The target is the sulfur carrier subunit of molybdopterin synthase from a bacterium of the Terrabacteria group, a small protein involved in making the molybdenum cofactor. The binder, a nanobody, sat on a site where helices with several nonpolar side chains adjoin an acidic loop.

Target sequence: MVTLRLFASVREIAGQNQIDFHAQTVGEVIQLAVEKFGTDFASILPVCRIWVNGNPAHEDDEVFDGDEVAILPPVSGGA

Starting nanobody: QVQLQESGGGLVQAGGSLRLSCAASGNTRILVNMGWYRQAPGKEREFVAAISRGGTTLYADSVKGRFTISRDNAKNTVYLQMNSLKPEDTAVYYCASLVGGYWGQGTQVTVSS

In silico complex, binder last:
Amino acid sequence: MVTLRLFASVREIAGQNQIDFHAQTVGEVIQLAVEKFGTDFASILPVCRIWVNGNPAHEDDEVFDGDEVAILPPVSGGA
Amino acid sequence: QVQLQESGGGLVQAGGSLRLSCAASGNTRILVNMGWYRQAPGKEREFVAAISRGGTTLYADSVKGRFTISRDNAKNTVYLQMNSLKPEDTAVYYCASLVGGYWGQGTQVTVSS
């Protein structure tokens, strides 16, 4: 199982701060998240960064059991 | 690096059809989840449709049943078939990776009454 962690505006759109998926690549995690969270989620993704275990990642990167994928929206000022 | 090039836009009467194409070049293996977005004047850019490398699709409610996204992975090309067009569909349409920040230049679609 791979854990997707969701922050700030991404968390608000998804309605939760994390979800587990069975996936073999970052791209599969993104696909499953879009299917789960819908079009509002898909609308913000292009401005987000993707990390795996704290490192920048591409969609074709592999993921393994216990990995953490993070979707990080751009930082805006203030709370 | 990756380049995305849209084509197929134009002027069409309401009820008509257009097919948009998005050709990708460069390091295309990183283009796993692709999508179409659109932006009308004075409005925020909105999601239209997405397709995974495996062919799983998602559509905005406003286009569901009228638009079909597809892809040809061998040609690195994504398509948007737009049927039953309405004036409300008038916008610049952009092909994009869902993540990673790769965008085409946009193609204008204008639907007249």

Residues are numbered sequentially along each chain, not by an antibody scheme. The target's helices contributed nonpolar I30, V34, L45 and P46 and polar Q31 and E35, while its loop carried H58, E59 and D60. All structures and outcomes here were computed from models of the complex, not measured. Each variant was compared with the parent sequence, meaning the best design up to that point.

## Variant 1: L98F

Binder L98, in CDR3, only grazed target V34, L45 and P46. Swapping it for the larger, aromatic phenylalanine gave a poorer predicted binder, so leucine stayed.

The ring lay against target I30, V34 and L45, but neighbouring binder V99 lost its contact with target I30. The added bulk may have gained its contacts at the neighbour's expense.

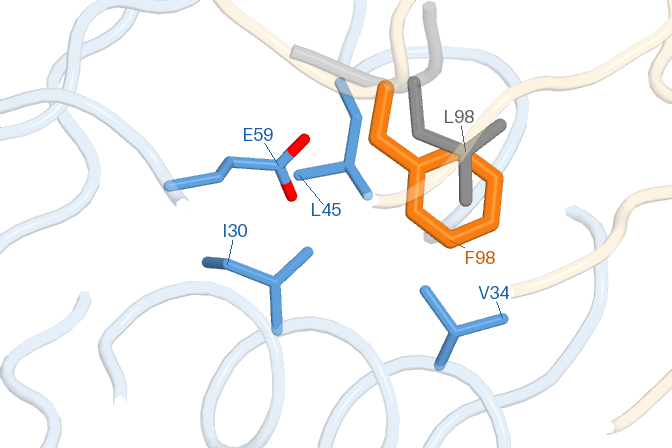
L98F is shown with the old side chain in gray, the new one in orange, and target I30, V34, L45 and E59 in blue. Only one of the repeated predictions is pictured each time, with dashes for its possible hydrogen bonds; the text counts only contacts that most of the models share.

## Variant 2: L58G

This swap removed the side chain of binder L58, a CDR2 residue resting on target V34 and T39. The modelled interaction got weaker, and the parent sequence was kept.

Glycine made no lasting contact with the target, which suggests that the leucine had been burying useful nonpolar surface.

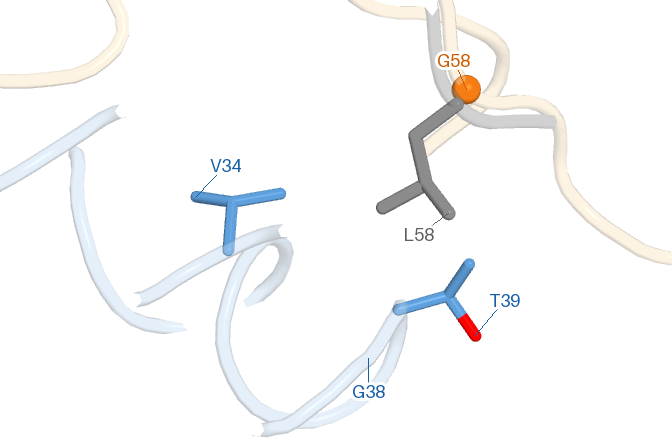
L58G is shown beside target V34, G38 and T39.

## Variant 3: N33Q

Binder N33, in CDR1, hydrogen bonded to the backbone of target G27, touched Q31, and bonded to E59 through both its side chain and its backbone. Glutamine kept the amide but lengthened the side chain by one carbon. Predicted binding was greatly reduced, and the swap was dropped.

The variant could not be placed reliably on the target, so its contacts are unknown. Hydrogen bonds are sensitive to distance and angle, and the longer side chain probably could not reproduce them.

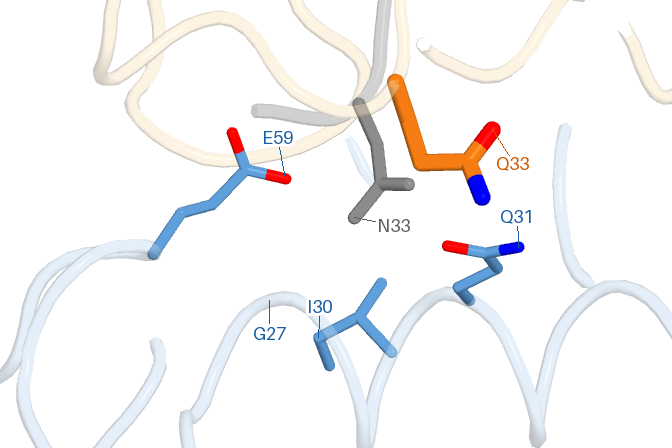
N33Q is shown with target G27, I30, Q31 and E59.

## Variant 4: N33E

The same binder asparagine, set among target G27, Q31 and E59, was next swapped for glutamate. This was predicted to destabilize the complex severely, and N33 remained.

Again no dependable bound arrangement emerged. A carboxylate cannot donate hydrogen bonds as an amide does, and it could repel target E59. Since neutral glutamine also fared badly, however, the extra length may have been problem enough.

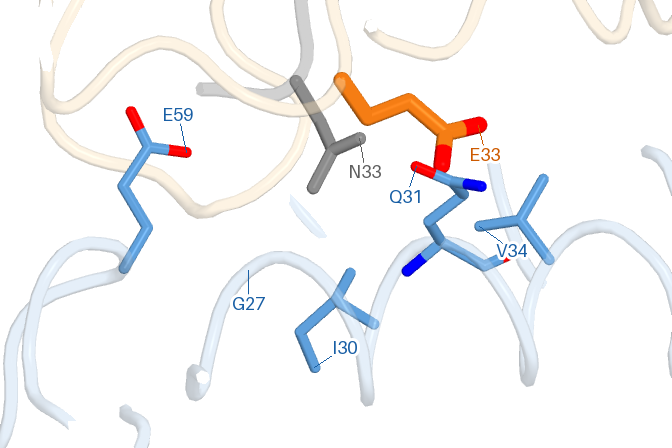
N33E is shown among target G27, I30, Q31, V34 and E59.

## Variant 5: T56L

In CDR2, binder T56 hydrogen bonded to target Q31 and leaned on E35. With leucine in its place, predicted binding was reduced, so the parent sequence stood.

Leucine touched both target residues but formed no hydrogen bond. This polar patch seemed to reward a polar partner more than nonpolar contact alone.

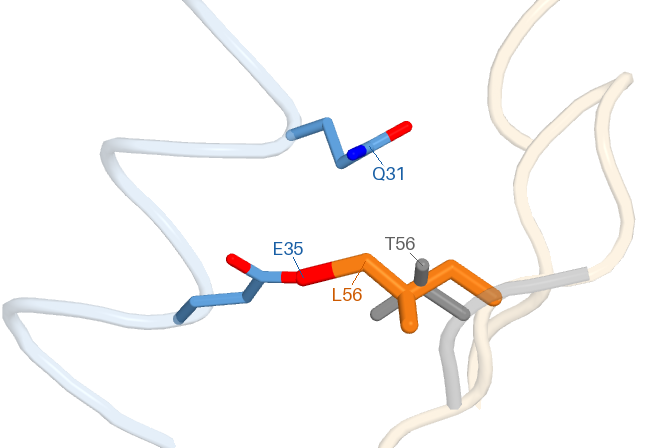
T56L is shown next to target Q31 and E35.

## Variant 6: T56N+V99A

Binder T56, the partner of target Q31 and E35, became asparagine. Binder V99, nestled among target I30, L45, I50 and E59, became alanine. Predicted binding was essentially unchanged, and neither swap was carried forward.

N56 hydrogen bonded to target E35 instead of Q31, while A99 reached only target I50 and E59. A gain at one position may have offset a loss at the other, or both swaps may have mattered little.

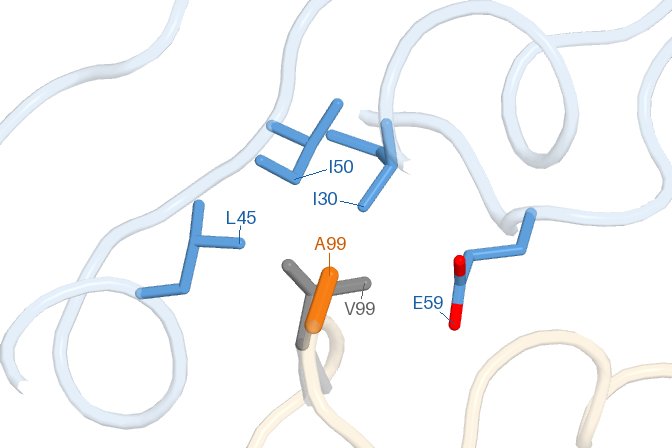
V99A is shown with target I30, L45, I50 and E59.

## Variant 7: G54A+T56S

Binder G54, which had no persistent target contact, became alanine. Binder T56, bonded to target Q31 and touching E35, was trimmed to serine. The result was a better predicted binder and became the parent sequence.

S56 now hydrogen bonded to target E35 and rested against Q31, while A54 still made no regular contact. Losing the threonine methyl may have freed the hydroxyl to face E35, and alanine may have stiffened CDR2. Neither swap was tried alone, so the credit belongs to the pair.

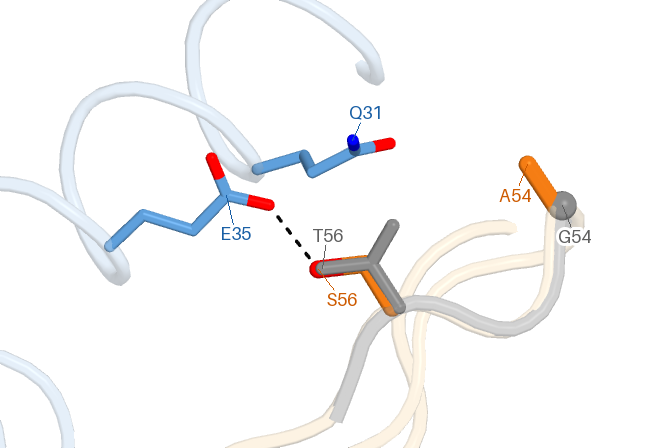
G54A+T56S is shown with target Q31 and E35.

## Variant 8: L98R

In the new parent sequence, binder L98 lay against target L45. When it was swapped for arginine, the modelled interaction got much weaker, and leucine was retained.

R98 formed a salt bridge with target E59, hydrogen bonded to Q31 and the G27 backbone, and touched target I30 and L45. Meanwhile binder V32 lost its contact with G27, and binder N33 lost both its G27 bond and its Q31 contact. Arginine apparently competed with CDR1 for the same partners, so attractive new contacts need weighing against those they displace.

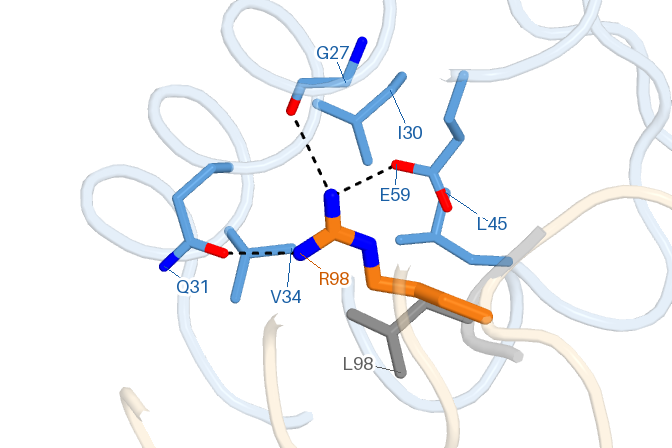
L98R is shown among target G27, I30, Q31, V34, L45 and E59.

## Variant 9: G100K

Lysine replaced binder G100, a CDR3 residue with no stable target contact. The swap was predicted to destabilize the complex and was not kept.

Backbone hydrogen bonds appeared between K100 and target C48 and between binder G101 and target P46, and binder V32 reached target D60. However, binder N33 lost its contact with target Q31 and its backbone bond to E59. Replacing a flexible glycine may have shifted the nanobody at a cost to CDR1.

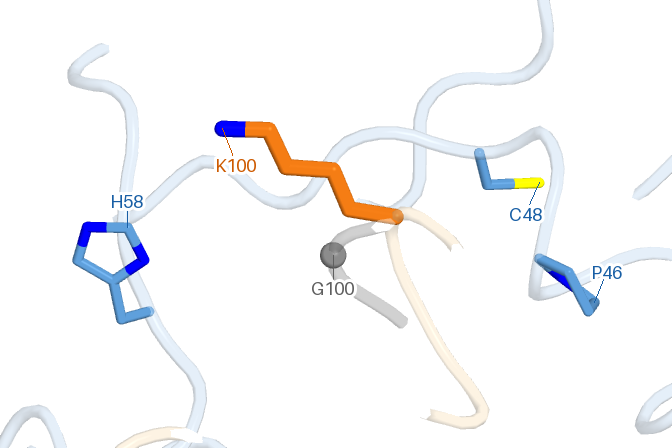
G100K is shown near target P46, C48 and H58.

## Variant 10: S97E+V99L

Binder S97, which just brushed target P46, became glutamate, and binder V99, against target I30, L45, I50 and E59, became leucine. This variant was a poorer predicted binder, leaving the parent sequence in place.

L99 kept valine's partners, but E97 pressed its negative charge close to target E59. Elsewhere, binder V32 gained a backbone bond to E59 and binder I30 lost touch with target H58. Charge repulsion is a plausible cause, though the leucine's part cannot be separated out.

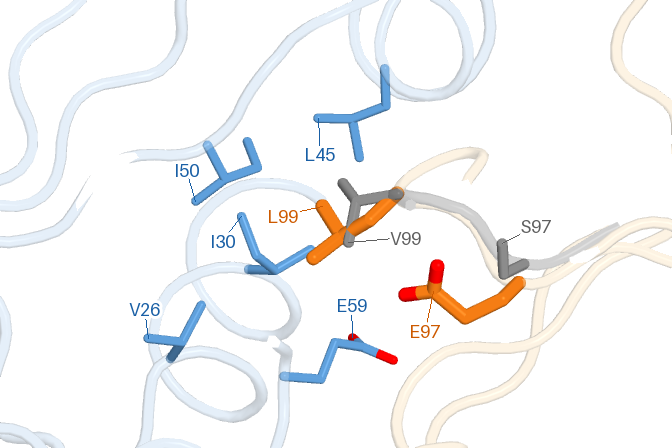
S97E+V99L is shown with target V26, I30, L45, I50 and E59.

## Variant 11: V32R

Binder V32, in CDR1, sat against target G27 and E59. Swapping it for arginine improved predicted binding, and V32R joined the parent sequence.

R32 kept those contacts, extended to target D60 and bonded to E59 through its backbone. Binder N33 traded close packing with target E59 for contact with target I30, keeping its hydrogen bonds. A long, positive side chain probably suited the acidic loop, although no salt bridge was seen at this stage.

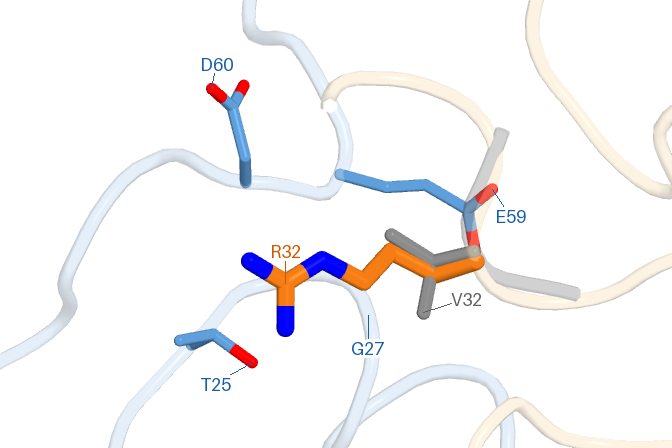
V32R is shown beside target T25, G27, E59 and D60.

## Variant 12: R32K+G101A

Lysine replaced binder R32, which contacted target G27, E59 and D60, and alanine replaced binder G101, at the fringe of target P46. The modelled interaction became far weaker, and both swaps were discarded.

K32 kept arginine's contacts, including the backbone bond, and A101 still only skimmed P46. The contacts therefore do not explain the loss, and either swap could have been responsible.

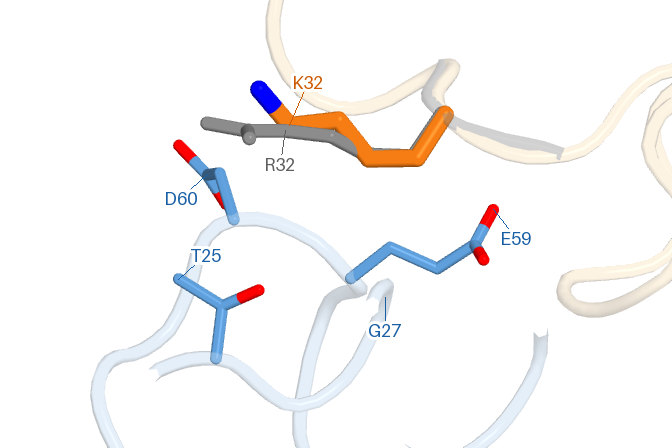
R32K is shown with target T25, G27, E59 and D60.

## Variant 13: L31I+L98S

Binder L31, in faint contact with target E59, became isoleucine, while binder L98, against target L45, became serine. Predicted binding was sharply reduced, so the parent sequence held.

I31 remained marginal, and S98 scarcely reached target L45 and P46. Binder G101 gained a backbone bond to P46, but binder R32 lost target G27, and binder N33 lost target I30 and Q31. A small polar residue at 98 may have let the interface slip, though L31I could also have contributed.

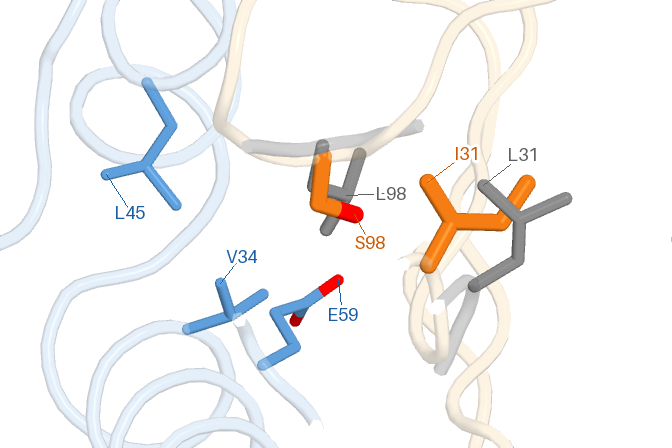
L31I+L98S is shown with target V34, L45 and E59.

## Variant 14: S56G

Binder S56, hydrogen bonded to target E35, was swapped for glycine. That made a poorer predicted binder, and serine stayed.

G56 had no consistent contact with the target. Together with T56L, this suggests that the position benefits from a side chain able to hydrogen bond.

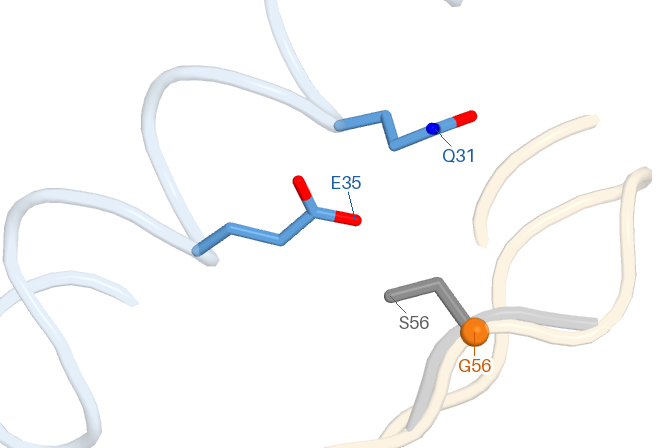
S56G is shown next to target Q31 and E35.

## Variant 15: R32Y+L98Y

Tyrosine replaced both binder R32, which met target G27, E59 and D60, and binder L98, which met target L45. The pair was predicted to destabilize the complex greatly and was set aside.

Y32 kept target G27 and E59 but exchanged D60 for E28. Y98 touched target I30, V34 and L45, while binder N33 lost target I30 and binder V99 lost target I30 and L45. This resembled the apparent crowding in L98F, although removing the positive charge at 32 may also have mattered.

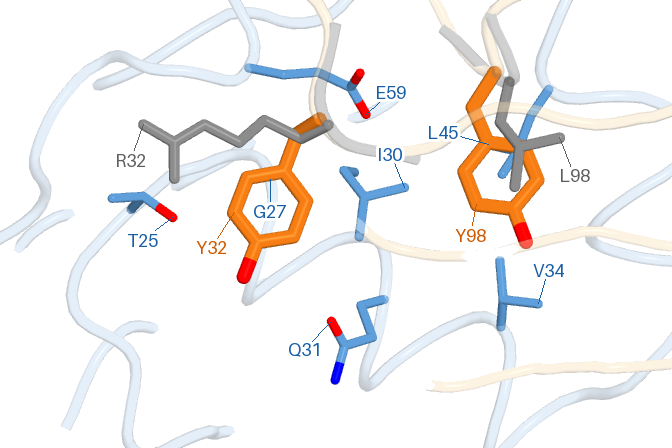
R32Y+L98Y is shown among target T25, G27, I30, Q31, V34, L45 and E59.

## Variant 16: I30D

The binder's own I30, in CDR1, rested on target H58. With aspartate there, the modelled interaction got stronger, and the swap entered the parent sequence.

D30 stayed against target H58 and hydrogen bonded to it and to the E59 backbone. Binder R29 also gained hydrogen bonds to H58 and the E59 backbone, while binder V99 lost target L45. Aspartate likely suited this otherwise acidic loop because its immediate partners, a histidine and the backbone, can donate hydrogen bonds.

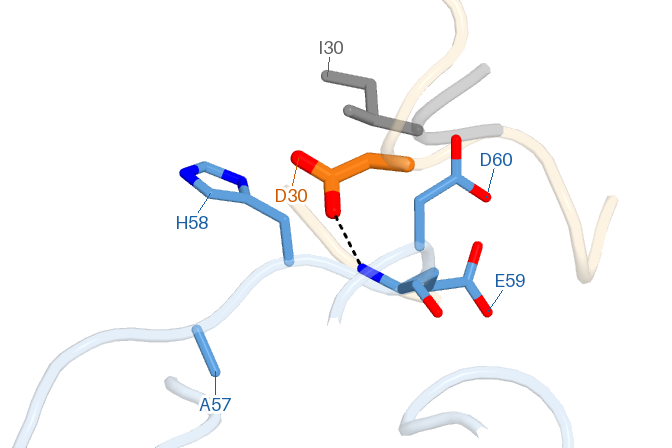
I30D is shown with target A57, H58, E59 and D60.

## The final design

The best design carried I30D+V32R+G54A+T56S. It was a far better predicted binder than the starting nanobody, and its interface was modelled with confidence.

Final sequence: QVQLQESGGGLVQAGGSLRLSCAASGNTRDLRNMGWYRQAPGKEREFVAAISRAGSTLYADSVKGRFTISRDNAKNTVYLQMNSLKPEDTAVYYCASLVGGYWGQGTQVTVSS

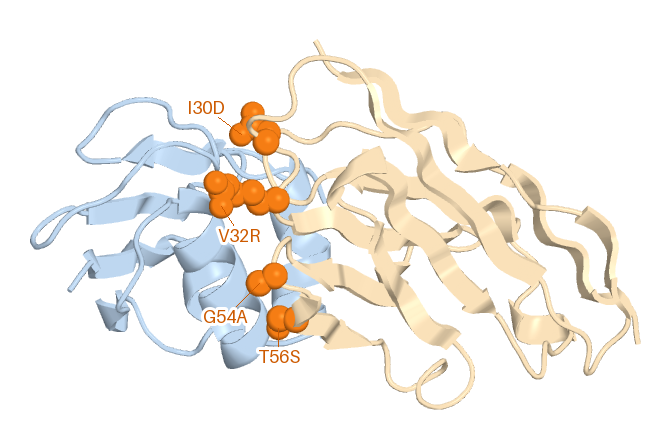
The whole final complex is shown with the target in pale blue, the binder in pale orange, and the side chains that differ from the start as orange spheres.

Against the target's loop, the predictions favor a polar CDR1: aspartate at binder position 30 for target H58, arginine at 32, which formed a salt bridge with target D60 in the final model, and asparagine at 33 to link target G27 and E59. In CDR2, they favor a small hydrogen-bonding residue at 56 facing target Q31 and E35, with serine alongside A54 faring best, and leucine at 58 over target V34 and T39.

At the target's nonpolar patch around I30, L45 and I50, they favor moderate aliphatic side chains, with leucine at binder position 98 and, less certainly, valine at 99. The binder's aromatic Y37, F47 and W103 covered the target from T39 to P46, but were never varied.

The predictions argue against lengthening binder N33, removing the side chains at 56 or 58, and placing a ring or arginine at 98, lysine at 100 or, probably, an acid at 97 beside target E59. Above all, they favor new contacts that leave the hydrogen bonds of binder N33 intact.